User: An exposed phenylalanine stands out at this site on the DUF1566 domain-containing protein from Chromatium okenii. How does a nanobody fit around it?

Target sequence: MNTAAFGTIKPVKWSAAIWLCWAFFHCAMAADIPSAADRCVGGVAETTPSTDFATIDDGSRVLHKPTTLEWQSCALGQKWNAANGICDGKPQIFSWAQVTRLTATLTDNWRLPTDAELLSIVEKCHLAPAINTQVFPNTPGTLFWSASLDKGSVERIWSVSFFTGKPHRPGKIQTAKIRLVRGTFKPPAP

Starting nanobody, numbered sequentially rather than by an antibody scheme: QVQLVESGGGLVQAGGSLRLSCAASGITSDIDAVGWYRQAPGKERELVAGIYVDNGLTYYADSVKGRFTISRDNAKNTVYLQMNSLKPEDTAVYYCAAASTYGRSGYYWGQGTQVTVSS

Model: That is the target's F163, which the binder meets with A33, L47, Y52 and A99. All structures and outcomes here are predictions, and real binding may differ. Each mutant changes the parent, the best binder so far.

User: What does D32->W do in CDR1?

Model: D32 rests against target P140 and T142. The change is predicted to be severely damaging. No reliable complex emerges, perhaps because tryptophan is too bulky here.

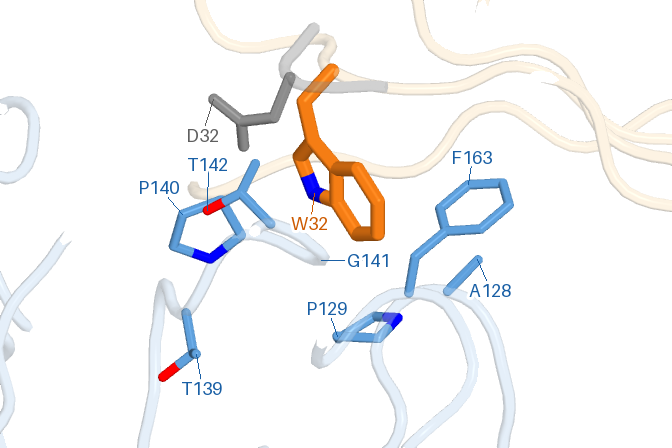
D32->W near target P140 and T142, with the old side chain gray, the new one orange and target residues blue. Here and below, any dashes link polar atoms that lie close in one sampled model; the description keeps to bonds found in a majority of the models.

User: And Y52->E in CDR2?

Model: Y52 touches target T142 and F163 and hydrogen-bonds to S161. The mutant is expected to be a much stronger binder and becomes the parent. E52 keeps T142 and hydrogen-bonds to the target's L143 backbone, while the pose shifts and binder Y59 takes over the S161 bond. A slimmer side chain that accepts a backbone hydrogen bond probably seats the loop better.

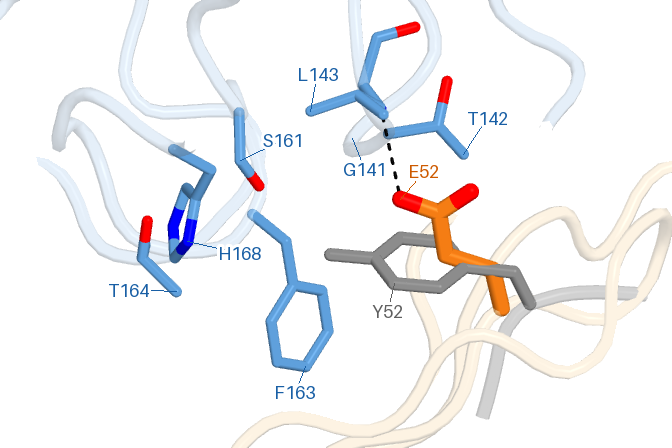
Y52->E with target T142, L143, S161 and F163.

User: What about E52->D + R104->T + Y108->R?

Model: E52 holds target T142 and L143. In CDR3, R104 leans on target I86, and Y108 has no steady partner. This ranks far lower. D52 keeps T142 but loses the L143 bond, and neither T104 nor R108 engages the target. Aspartate may be too short, though the other changes could share the blame.

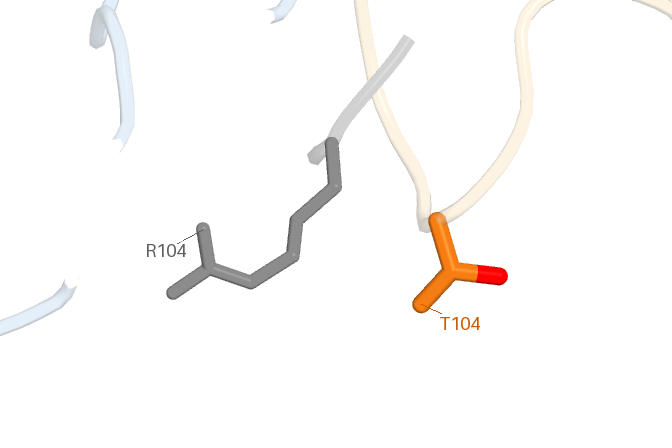
R104->T, with the parent laid onto the new pose and no target residue close enough to draw.

User: How does A99->S + G103->N fare in CDR3?

Model: A99 grazes target A128 and G141, and the G103 backbone bonds to target N138. The pair ranks better and is carried forward. S99 hydrogen-bonds to the G141 backbone, N103 keeps the N138 bond, and binder R104 gains a backbone bond with N138. A small hydroxyl plausibly suits exposed backbone, but neither change is seen alone.

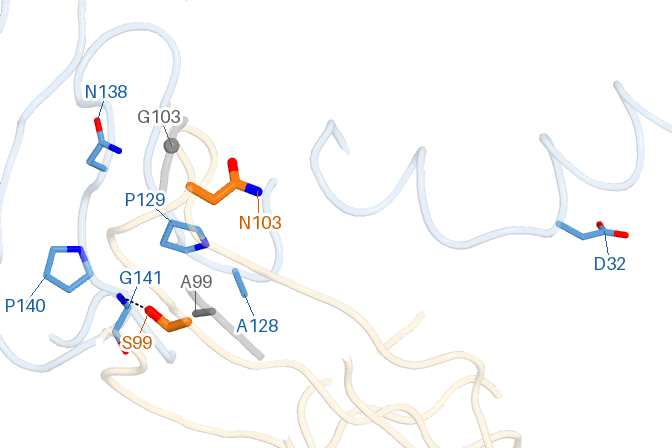
A99->S + G103->N near target A128, N138 and G141.

User: Take S29->Y + V34->F + R104->L.

Model: In CDR1, the S29 backbone bonds to target K90, and V34 brushes F163. R104 touches target I86 and P137 and bonds to the G85, Q134 and N138 backbones. A weaker binder is expected. Y29 and F34 add no contacts, and in the shifted pose L104 only skims T133 and N138. Losing that hold on the target's loops may be the cost.

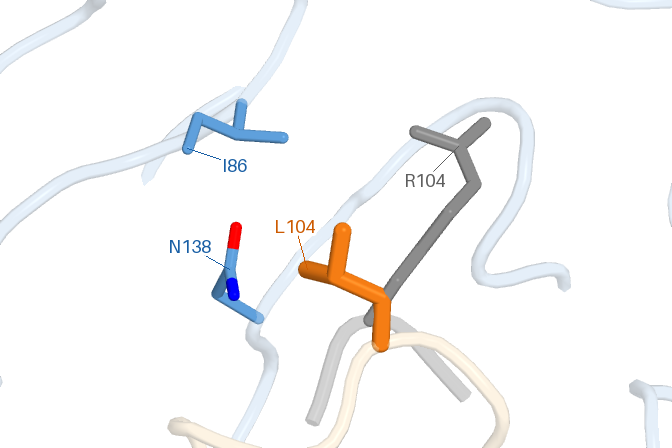
R104->L near target I86 and N138, with the parent laid onto the new pose.

User: And S99->I + N103->P + Y107->V?

Model: S99 bonds to target G141, N103 to N138, and CDR3's Y107 lies against A128 and P129. The set is predicted to be tolerated, with no gain, so the parent stays. The pose shifts: I99 meets target A128 and F163, P103 retains the N138 bond, and V107 pairs backbones with target S35. New contacts seem to offset lost ones.

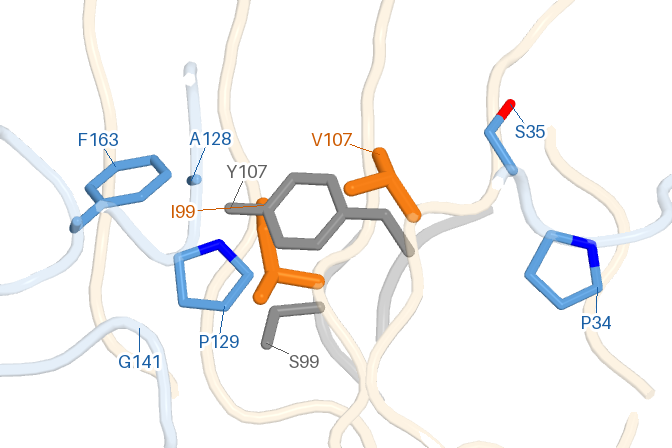
Y107->V + S99->I near target S35, A128 and F163, with the parent laid onto the new pose.

User: What happens with D32->L?

Model: D32 now touches only target P140. The mutant ranks level with the parent and is not kept. L32 touches the same proline, suggesting that the charge is dispensable and a medium side chain fits.

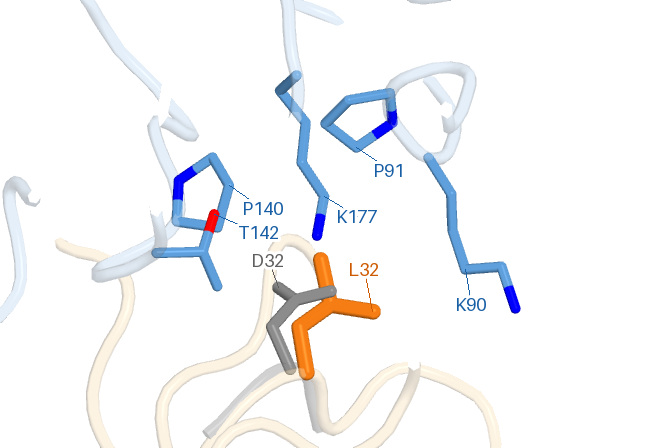
D32->L beside target P140.

User: How about Y59->R in CDR2?

Model: Y59 hydrogen-bonds to target S161 and lies across F163, T164 and H168. Arginine is predicted to be highly damaging. Of those partners, R59 retains only H168, to which it hydrogen-bonds. A flexible, charged chain probably cannot cover this patch as a flat ring does.

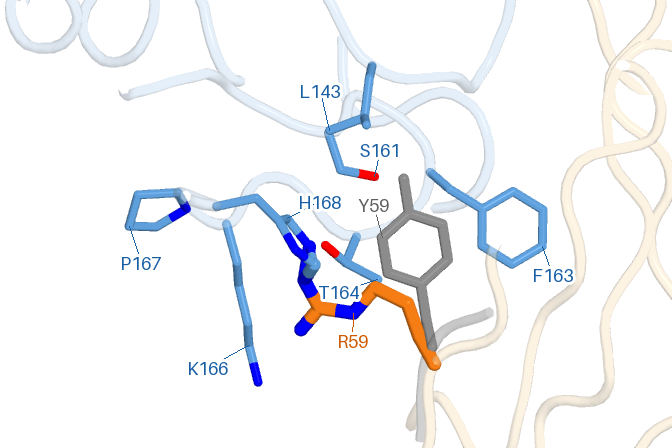
Y59->R with target S161, F163, T164 and H168.

User: And Y59->N + T101->N?

Model: Y59 covers that same patch, while CDR3's T101 touches target P91 and P140 and bonds through its backbone to N138. The mutant ranks far worse. N59 reaches T164 and H168 but not S161 or F163. N101 bonds to the target's G89 backbone but gives up P140. Given the arginine result, the missing tyrosine is a likely cause.

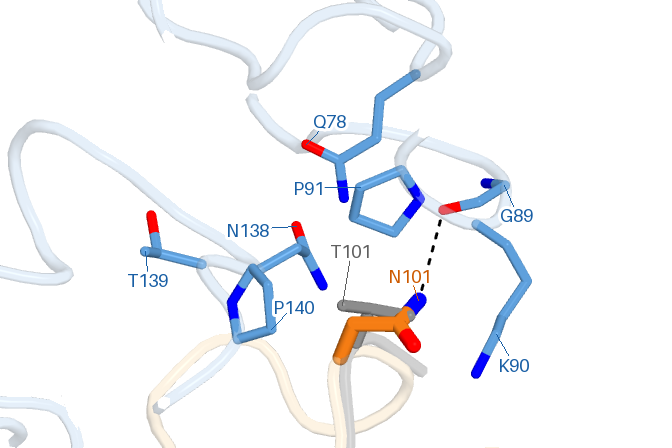
T101->N near target G89, P91, N138 and P140.

User: What comes of D32->L + L57->V + R104->P?

Model: D32 touches target P140, CDR2's L57 touches L143, and R104 holds the loops around I86 and N138. This mutant is expected to be a stronger binder and becomes the parent. L32 spans target P91 and P140, and V57 reaches L143 and Q174. P104 drops the G85 and Q134 bonds but keeps I86 and N138, while binder S105 gains a backbone bond to T133. Proline may brace CDR3. Leucine alone made no difference, so the gain probably involves the other changes.

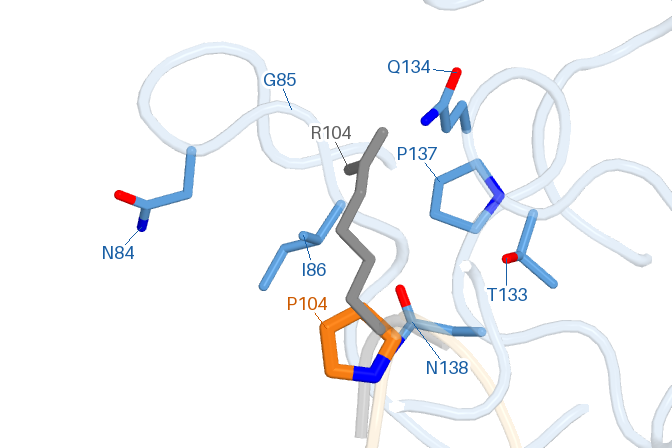
R104->P near target I86, T133 and N138.

User: What does G106->M do in CDR3?

Model: G106 sits lightly against target A128 and P129. The mutant ranks much lower. M106 touches target A128 and F163 and pairs backbones with A128, but the pose shifts, and binder S29, L32 and R45 lose K90, P91 and L127 respectively. Making room for a side chain seems to cost contacts elsewhere.

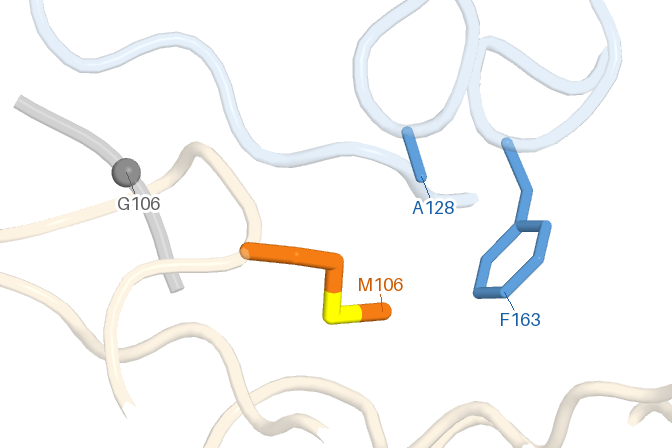
G106->M near target A128 and F163, with the parent laid onto the new pose.

User: And E52->G + N55->T + G106->V?

Model: E52 bonds to the target's L143 backbone, CDR2's N55 to the T175 backbone, and G106 skims A128 and P129. A far weaker binder is expected. The prediction settles on no dependable arrangement. Lost CDR2 bonds or crowding at 106 could each be responsible.

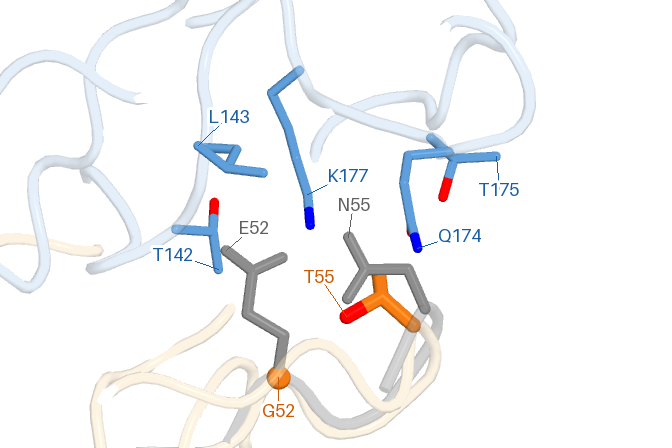
E52->G + N55->T near target L143 and T175, with the mutant laid onto the parent's pose.

User: What about I51->Y + D54->N + N55->H, all in CDR2?

Model: I51 brushes target F163, D54 rests on I93, and N55 bonds to T175. Together the changes are predicted to be very damaging. The binder's placement becomes uncertain, so contacts cannot explain the result, though larger side chains may distort the loop.

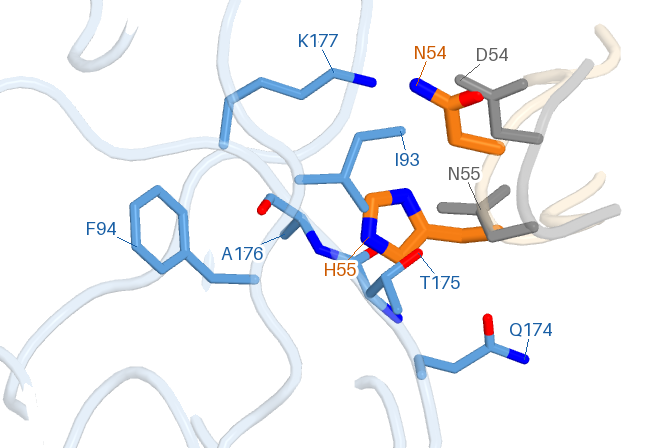
N55->H + D54->N near target I93 and T175, with the mutant laid onto the parent's pose.

User: How does L32->Y + P104->G compare?

Model: L32 spans target P91 and P140, and P104 touches I86 and bonds to N138. It ranks worse. Y32 keeps the prolines and G104 the N138 bond, but I86 is released, the pose shifts, and binder S99 loses its G141 bond. A looser CDR3 or extra bulk at 32 could explain this.

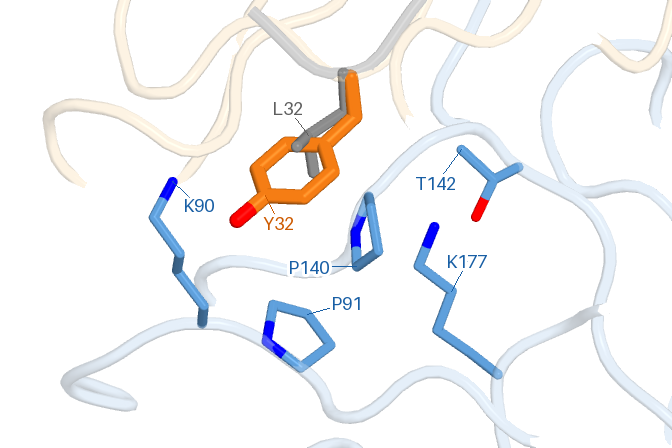
L32->Y near target P91 and P140, with the parent laid onto the new pose.

User: And S99->T + S105->T?

Model: S99 bonds to the target's G141 backbone, and the S105 backbone to T133. The mutant is expected to be a much weaker binder. Those bonds survive, although binder V57 loses Q174 and framework W109 loses A128. The contacts hardly explain so large a drop, and the bulkier isoleucine was tolerated at 99 in another combination.

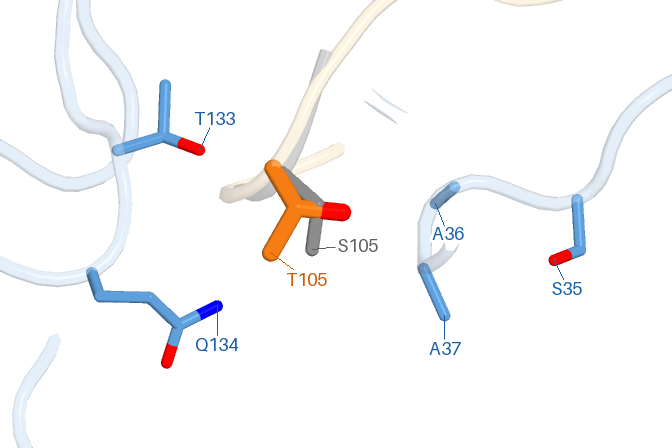
S105->T near target A36 and T133.

User: What of Y107->M?

Model: Y107 touches target A128, P129 and G141 and pairs backbones with A128. Methionine is predicted to be tolerated, without displacing the parent. M107 keeps only the A128 contact, and binder W109 moves from A128 to L127. As with valine earlier, the ring appears optional.

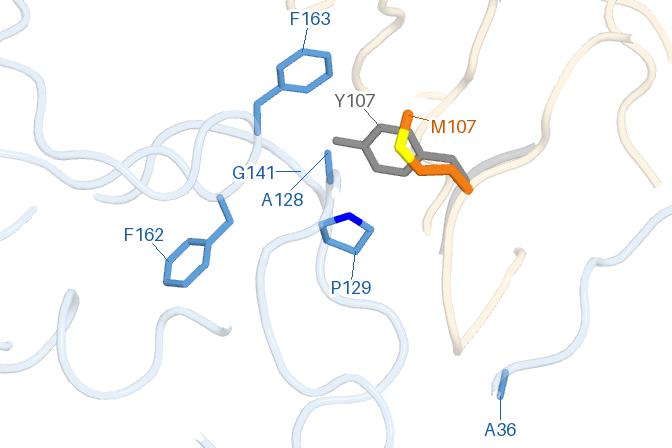
Y107->M near target A128, P129 and G141.

User: And D54->M + N55->Y + S105->Q?

Model: D54 meets target I93, N55 bonds to T175, and S105 to T133. This ranks far lower. No trustworthy complex forms. Every mutant replacing N55 fares this way, which hints that its bond matters, but each carries other changes.

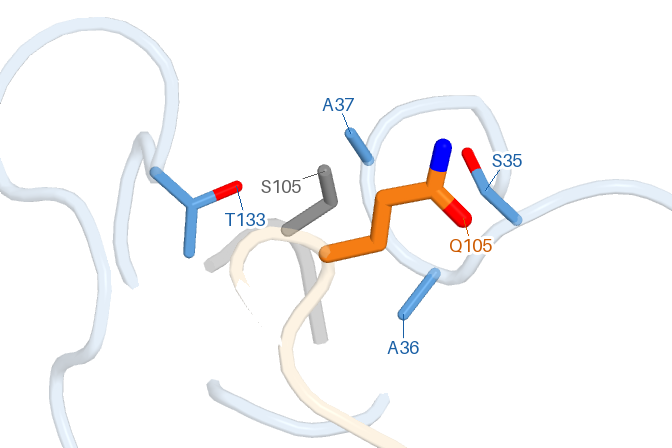
S105->Q near target A36 and T133, with the mutant laid onto the parent's pose.

User: Which design is best overall?

Model: The one carrying D32->L + Y52->E + L57->V + A99->S + G103->N + R104->P. It ranks far higher than the start and has a confidently predicted interface.

Final sequence: QVQLVESGGGLVQAGGSLRLSCAASGITSDILAVGWYRQAPGKERELVAGIEVDNGVTYYADSVKGRFTISRDNAKNTVYLQMNSLKPEDTAVYYCAASSTYNPSGYYWGQGTQVTVSS

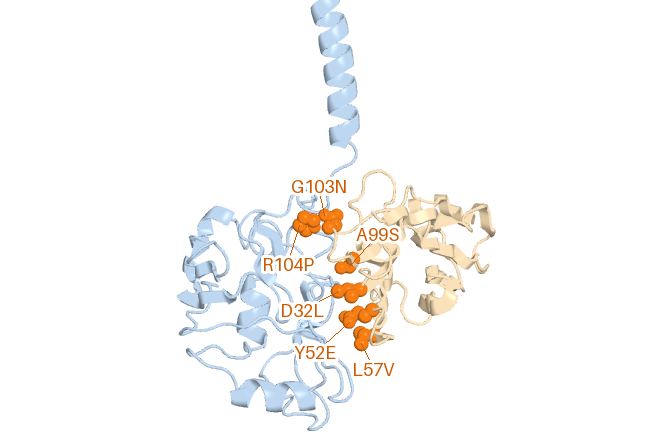
The whole final complex, with the target pale blue, the binder pale orange and side chains that differ from the start as orange spheres.

User: So what does this target want from a binder?

Model: The predictions favor surrounding target F163 with binder A33, Y37, L47 and especially Y59, whose ring covers the patch while it bonds to S161. They also favor polar groups that reach the target's backbone: E52 to L143 most clearly and, less certainly, N55 to T175 and S99 to G141.

Medium nonpolar side chains suit binder positions 32, against target P91 and P140, and 57, against L143 and Q174. In CDR3, the preferred design has T101 and P104 bonding through their backbones to target N138, with the proline resting on I86. Position 107 accepts more variety.

The predictions argue against tryptophan at 32, losing the tyrosine at 59 and enlarging G106. Shortening E52 or replacing N55 or S105 also looks risky, although that evidence comes only from combined changes.